Redesigning a nanobody against a bacterial transposase

The target was a transposase from Pseudomonadota, or possibly one domain of it: MARDSYAYRQVAVHSVQRRGAVAIHPVPGQAFSPALPVQCSQRLKDLDTYPLGTCFLLDAKLTDRLGRDQYLYAWHGDAVQVLSAQQVKAFLAEFRRGRI

The starting nanobody, numbered sequentially along its chain: QVQLVESGGGMVQPGGSLRLSCAASGFTISSYDMSWVRRAPGKGPEWVSTIYGDGGFTDYADSVKGRFTISRDNAKNTLYLQMNSLKPEDTALYYCAKESREDPGNYDYWGQGTQVTVSS

The predicted pose of the binder on its target:
């Protein structure tokens, strides 16, 4: 299955706690595994500004480290876009319609 | 005329420390993601660390976490790699590399490299 994963595309992500650290990962129900790491602005990990579990919409591109370990890259200069629970539901519903 | 010049390599004993420098010209290093990549004898290139533009976000390969620190001095347009607790497996030619936003994870300019040798 060839996906257009090497292009920048919109991805819904959220902050999670993993092994004592805050990380950003895709929300379930999209083309990208929830386990896929995301390289993005550190602002998204600032829990005083964005509580744990806050959802964001990123313009992100799938890449790797010299042929190893895939990750999603989101440019630090992009404006932060927070998603409400309703906006996440709507986004995922549109994604599901495109997967048939 | 982008140019990257690495320096600070040398021979050290296991447990020793070195600081690598990368002098950049022809561009402003704080505007781009900057990486250290190494090539050990008999191996392909291995990503070591990246410093990322919005206030110096840093990431490291698992093999160097806690021992290496990437940093930059914007006034000197210079990238650094502080290497502590060096091990024989850190022996490699170390390169400074510039990423582009359009093709993250890939490098459009490289330096010539500086050799680090860790041995008794």
């Amino acid at each position: 299955m060839a996906r257009d994963s090497y292009a920048y595309r919109q991805v819904a992500v959220h902050s999670v706690q993993r092994r004592g650290a805050v990380a950003i990962h895709p929300v379930p129900g999209q083309a990208f595994s929830p386990a896929l790491p995301v390289q993005c602005s550190q602002r998204l990990k600032d829990l005083d500004t964005y509580p744990l579990g806050t959802c964001f919409l990123l313009d992100a591109k799938l890449t790797d480290r010299l042929g190893r370990d895939q990750y999603l890259y989101a440019w630090h200069g992009d404006a932060v876009q927070v998603l409400s629970a309703q906006q996440v539901k709507a986004f995922l519903a549109e994604f599901r319609r495109g997967r048939i | 005329q982008v140019q990257l010049v690495e320096s600070g390599g040398g021979m050290v004993q296991p447990g020793g420390s070195l600081r690598l420098s990368c002098a950049a010209s022809g561009f402003t290093i704080s505007s781009y993601d900057m990486s250290w990549v190494r090539r050990a004898p008999g191996k392909g290139p291995e990503w070591v660390s990246t410093i990322y533009g919005d206030g110096g976000f840093t990431d490291y390969a698992d093999s160097v976490k806690g021992r290496f620190t990437i940093s930059r001095d914007n006034a000197k347009n210079t990238l650094y790699l502080q290497m502590n607790s060096l091990k024989p497996e850190d022996t490699a030619l170390y390169y400074c590399a510039k990423e582009s936003r359009e093709d993250p994870g890939n490098y459009d300019y490289w330096g010539q490299g500086t050799q680090v040798t860790v041995s008794s």

Everything said here about structures and binding comes from computed predictions, and none of it was measured.

The first variant changed Asp54 to Tyr in the nanobody's CDR2 loop, and predicted binding was far weaker. Asp54 had made a hydrogen bond to the target's Ser41 and rested against its His76. With tyrosine, the nanobody could not be placed reliably on the target, perhaps because a bulky ring did not fit where a short polar group had sat.

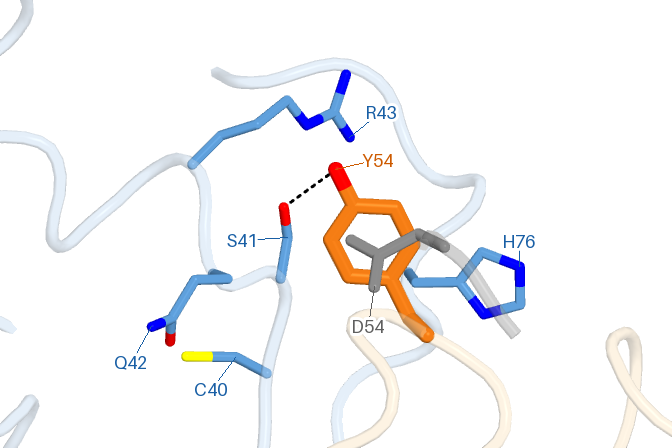
Asp54 to Tyr, with the old side chain in gray, the new one in orange and target residues, including Ser41, Gln42 and His76, in blue. Only one of the repeated predictions is pictured each time, with dashes for its possible hydrogen bonds; the description keeps to bonds found in a majority of the models.

Changing Asp33 to Asn in CDR1 together with Phe57 to Ala in CDR2 left predicted binding about the same. The aspartate's hydrogen bond to target Tyr73 and the phenyl ring's packing against target Gln42 both faded to slight contact. In CDR3, Arg101 lost its salt bridge to target Asp78, and Glu102 its backbone hydrogen bond to target Lys61. The contacts did not explain why these losses cost so little, and neither replacement was kept.

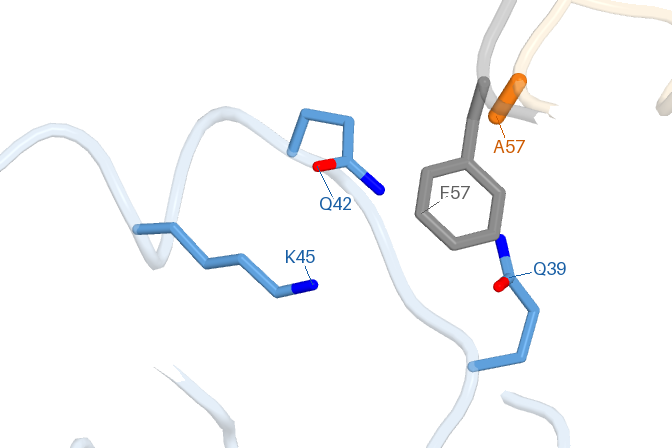
Phe57 to Ala, beside target Gln39, Gln42 and Lys45.

Gly53 to Lys, in CDR2, gave a much poorer predicted binder. The glycine had only grazed the target's His76, and the lysine variant had no dependable binding arrangement. Since glycine has no side chain, a likely reading is that there was too little room here for a long, charged one.

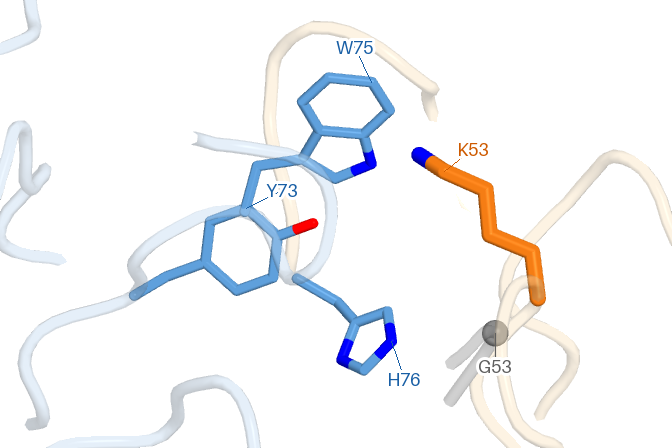
Gly53 to Lys, near target Tyr73, Trp75 and His76.

Next came Arg101 to Trp with Gly105 to Arg, both in CDR3, and the predicted effect was strongly negative. Besides its salt bridge, Arg101 had lain against target Trp75 and made a backbone hydrogen bond with target Tyr8. Gly105 had lightly touched the target's Thr63, Asp64, Leu66 and Tyr71. The new complex was too uncertain to read, and this variant alone could not separate the two replacements.

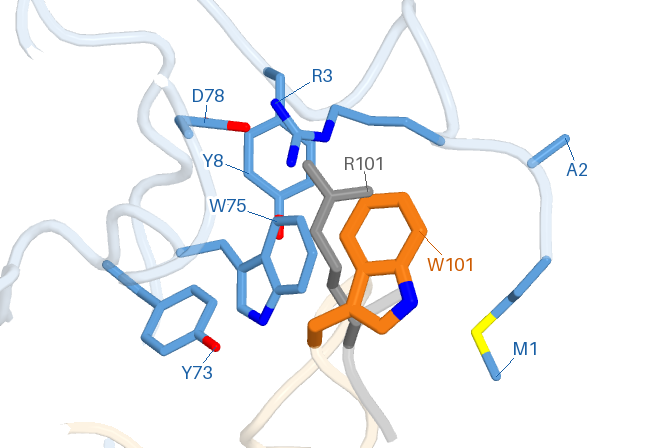
Arg101 to Trp, among target residues including Tyr8, Trp75 and Asp78.

With Arg101 to Glu, the nanobody was expected to be a far weaker binder. No trustworthy pose emerged. The replacement reversed the charge next to the target's Asp78, plausibly turning attraction into repulsion, and shortened the side chain that had covered the target's Trp75.

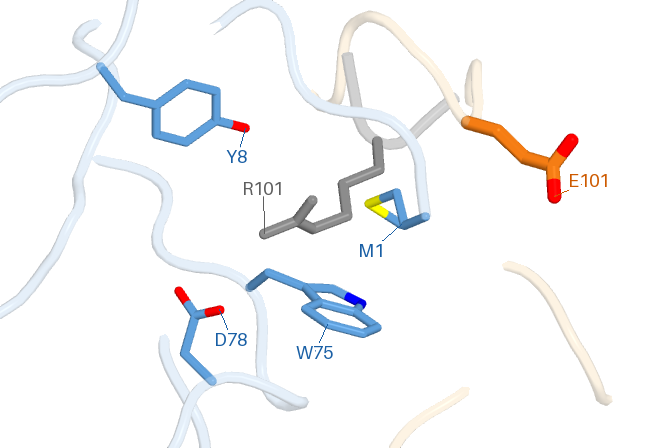
Arg101 to Glu, with target Met1, Tyr8, Trp75 and Asp78.

Arg101 to Trp on its own was also far inferior by the score. It left the nanobody's placement unresolved, so the tryptophan was enough to do serious damage without any change at Gly105. A broad, rigid ring may have been unable to follow the path that the flexible arginine took along target Trp75.

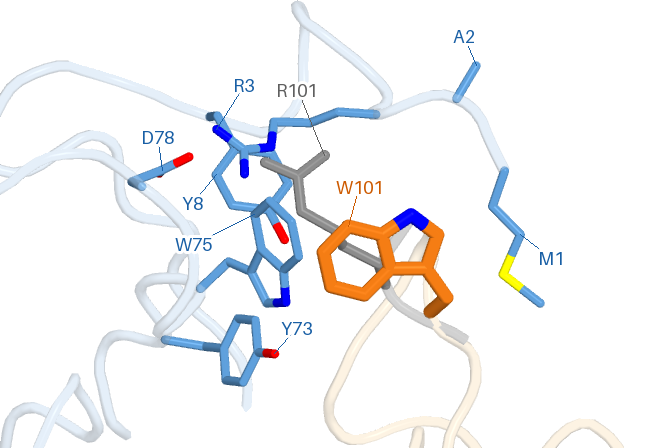
Arg101 to Trp, with target residues including Arg3, Tyr73 and Trp75.

Back in CDR2, Tyr52 to Arg made predicted binding much weaker. The tyrosine had nestled against the target's Gln39 and Tyr73, whereas the arginine variant gave no reliable contacts to inspect. That patch seemed to suit a flat aromatic ring better than a flexible, positively charged chain.

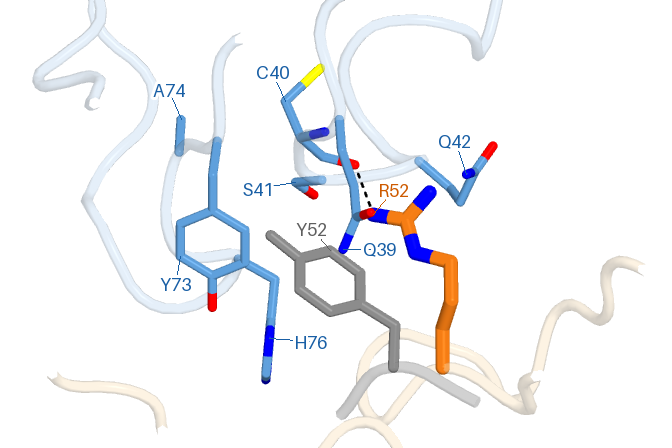
Tyr52 to Arg, near target residues including Gln39 and Tyr73.

Glu99 to Gln, in CDR3, had an essentially neutral predicted effect. The glutamate had made no lasting contact, and its uncharged counterpart merely brushed the target's Tyr71 and Tyr73. A backbone hydrogen bond to target Thr63 shifted from the nanobody's Pro104 to its Gly105. The charge appeared to matter little, and the starting design remained the current lead.

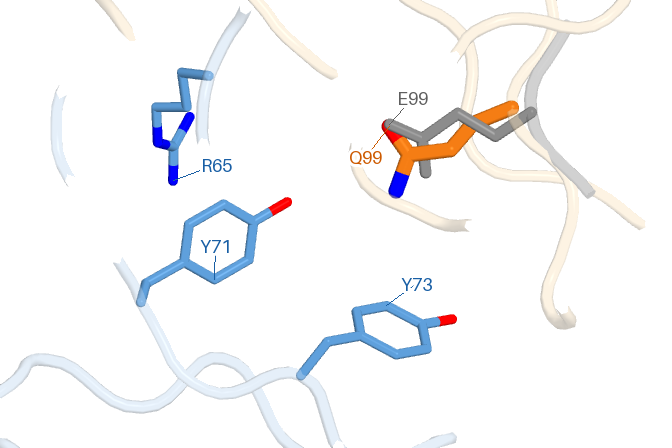
Glu99 to Gln, beside target Arg65, Tyr71 and Tyr73.

Changing Asp54 to Glu produced a poorer predicted binder. Glutamate kept the negative charge and added just one methylene group, yet the complex could no longer be modelled with confidence. Charge alone was apparently not enough, and the contacts with target Ser41 and His76 probably depended on aspartate's shorter reach.

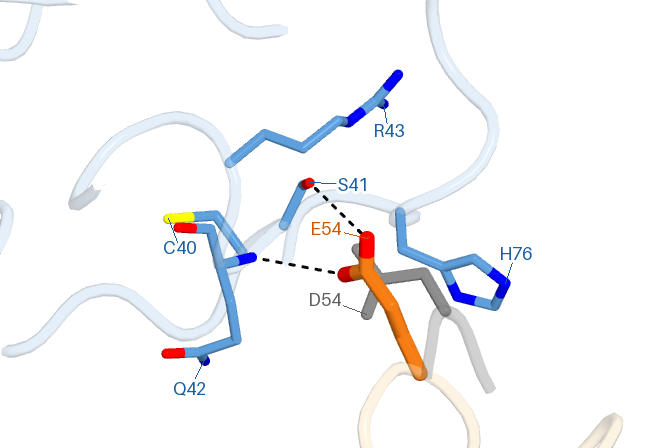
Asp54 to Glu, with target residues including Ser41, Gln42 and His76.

A variant combining Gly53 to Lys with Gly105 to Ser was far inferior to the current lead by the score. Both glycines had sat lightly against the target, and no convincing pose formed once they were replaced. The lysine had already been very damaging alone, so the serine evidently did not rescue it, though its own effect stayed unknown.

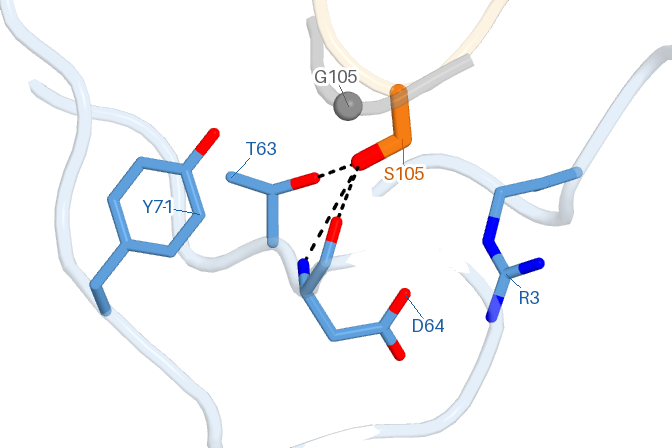
Gly105 to Ser, near target Arg3, Thr63, Asp64 and Tyr71.

Ser31 to Asp in CDR1, paired with Gly53 to Ala, gave a better predicted binder. Position 31 had no consistent contact before or after, and Ala53 only skimmed target His76, as glycine had. Arg101 even lost its salt bridge to target Asp78. The contacts did not account for the gain, and neither replacement could take sole credit, but a methyl group was tolerated where lysine had not been. This variant became the current lead.

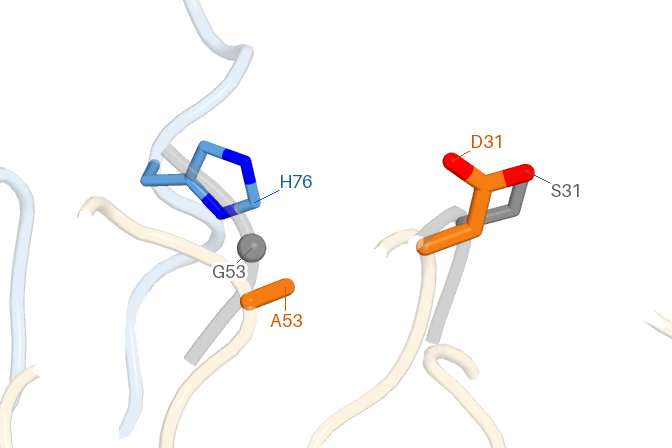
Gly53 to Ala and Ser31 to Asp, shown with target His76.

On that background, Glu102 to Tyr in CDR3 made predicted binding stronger. The glutamate had offered only a backbone hydrogen bond to target Lys61. Tyrosine settled against the target's Met1, Arg3, Tyr8 and Trp75 and formed a backbone hydrogen bond with that same Tyr8. Nearby, the nanobody's Arg101 switched its backbone hydrogen bond from target Tyr8 to target Tyr73, while its Asp33 lost the bond to Tyr73 and its Pro104 lost contact with Tyr8. Fitting a ring among aromatic and long side chains probably outweighed those losses, and the replacement was carried forward.

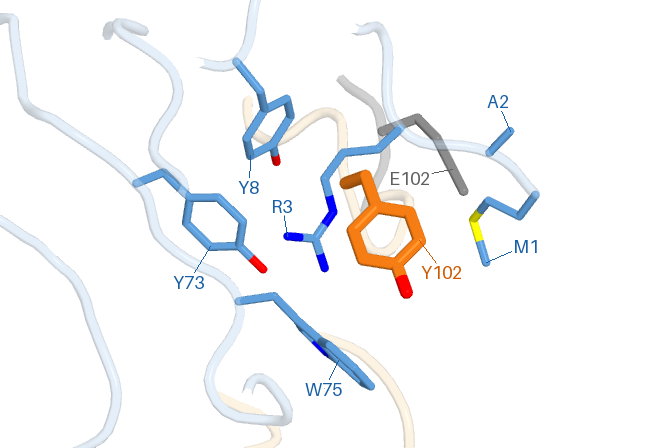
Glu102 to Tyr, among target residues including Met1, Arg3, Tyr8 and Trp75.

The predicted effect of Asp54 to His in CDR2 with Ser100 to Ile in CDR3 was strongly negative. In the current lead, Asp54 had hydrogen-bonded to the backbone of target Gln42, a helix residue, and leaned on both it and target His76. Histidine kept only the His76 contact, while position 100 had no steady partner either way. Arg101 also lost its hold on target Tyr73 and Trp75, and Tyr102 its packing with target Tyr8. The earlier results at position 54 made histidine the likelier cause, although isoleucine might have disturbed CDR3.

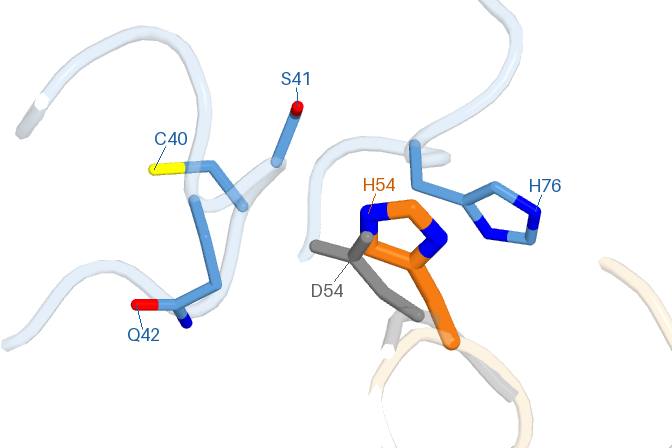
Asp54 to His, beside target Cys40, Ser41, Gln42 and His76.

With Phe57 to Met and Arg101 to Leu, the design was expected to be a weaker binder than the current lead. Methionine still met target Gln42, leucine still met target Trp75, and the nanobody's Asp54 gained contact with target Ser41. However, the backbone hydrogen bond between position 101 and target Tyr73 disappeared. That loss might explain the decline, but the effect of removing the ring at position 57 could not be separated from it.

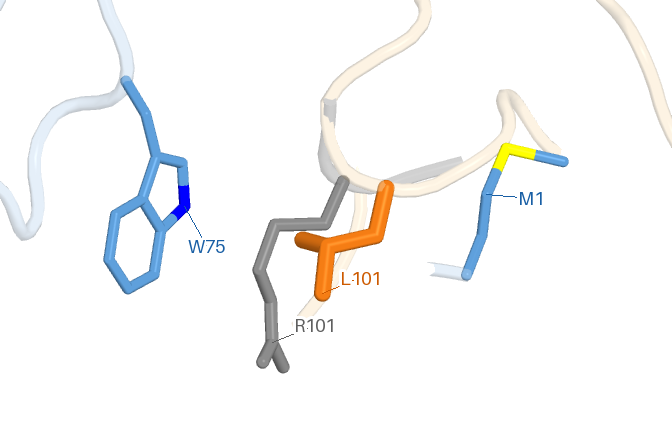
Arg101 to Leu, with target Met1 and Trp75.

Ser100 to Asn, in CDR3, was superior by the score and joined the current lead. Neither serine nor asparagine touched the target consistently, so the contacts offered no explanation. Asparagine may have favored a loop shape that presented the neighboring Arg101 and Tyr102 well, though that was only a guess.

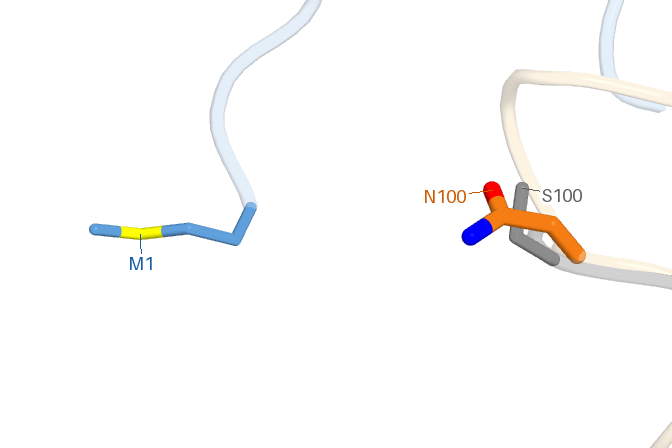
Ser100 to Asn, shown with target Met1.

Ile29 to Val in CDR1, together with Phe57 to Ala, yielded a poorer predicted binder. Position 29 made no stable contact in either form, while alanine reduced the packing against target Gln42 to a faint touch. The missing ring was a plausible cause, but the same replacement had been part of a neutral pair earlier. Either its cost depended on the surrounding sequence, or the valine did harm indirectly. Neither replacement was kept.

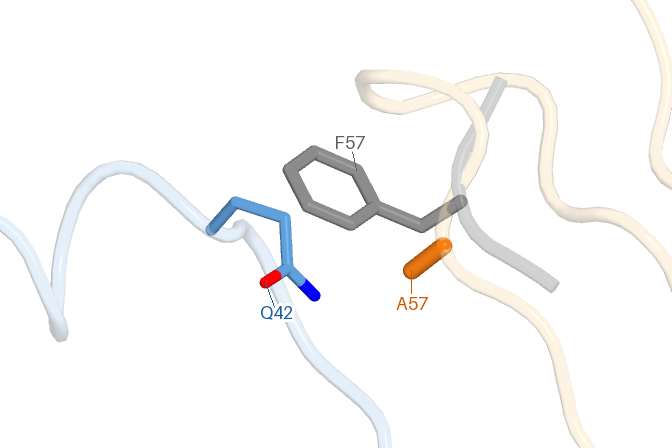
Phe57 to Ala, beside target Gln42.

The best design overall carried Ser31 to Asp, Gly53 to Ala, Ser100 to Asn and Glu102 to Tyr. It was a far better predicted binder than the starting nanobody, and its interface was modelled with confidence.

Its sequence: QVQLVESGGGMVQPGGSLRLSCAASGFTISDYDMSWVRRAPGKGPEWVSTIYADGGFTDYADSVKGRFTISRDNAKNTLYLQMNSLKPEDTALYYCAKENRYDPGNYDYWGQGTQVTVSS

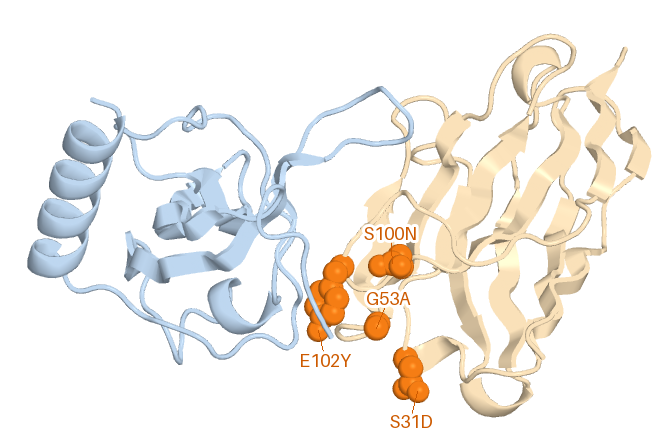
The whole final complex, with the target in pale blue, the nanobody in pale orange and the side chains that differ from the start as orange spheres.

For this target, the predictions favored a CDR3 with an aromatic side chain at position 102, where tyrosine reached the target's Met1, Arg3, Tyr8 and Trp75. Beside it, they preferred arginine at 101, lying along target Trp75 with a backbone hydrogen bond to target Tyr73, although its salt bridge to target Asp78 appeared dispensable. In CDR2, they favored a short acid at 54 against target Gln42 and His76, a small residue at 53, and tyrosine at 52, which in the best design touched target Gln39 and hydrogen-bonded to target Arg65. The case for phenylalanine at 57 was less certain. Asparagine at 100 helped without a steady contact, and aspartate at 31 was supported only in company with Ala53.

The rest of the modelled interface was never varied. The nanobody's hydrophobic Val37, Trp47 and Tyr107 gathered around target Leu66, its Pro104 rested on target Tyr73, and its acidic Asp59 and Asp103 paired with target Arg65 and Lys61, respectively. The predictions argued against arginine at 52, lysine at 53, side chains larger than aspartate at 54, and glutamate or tryptophan at 101.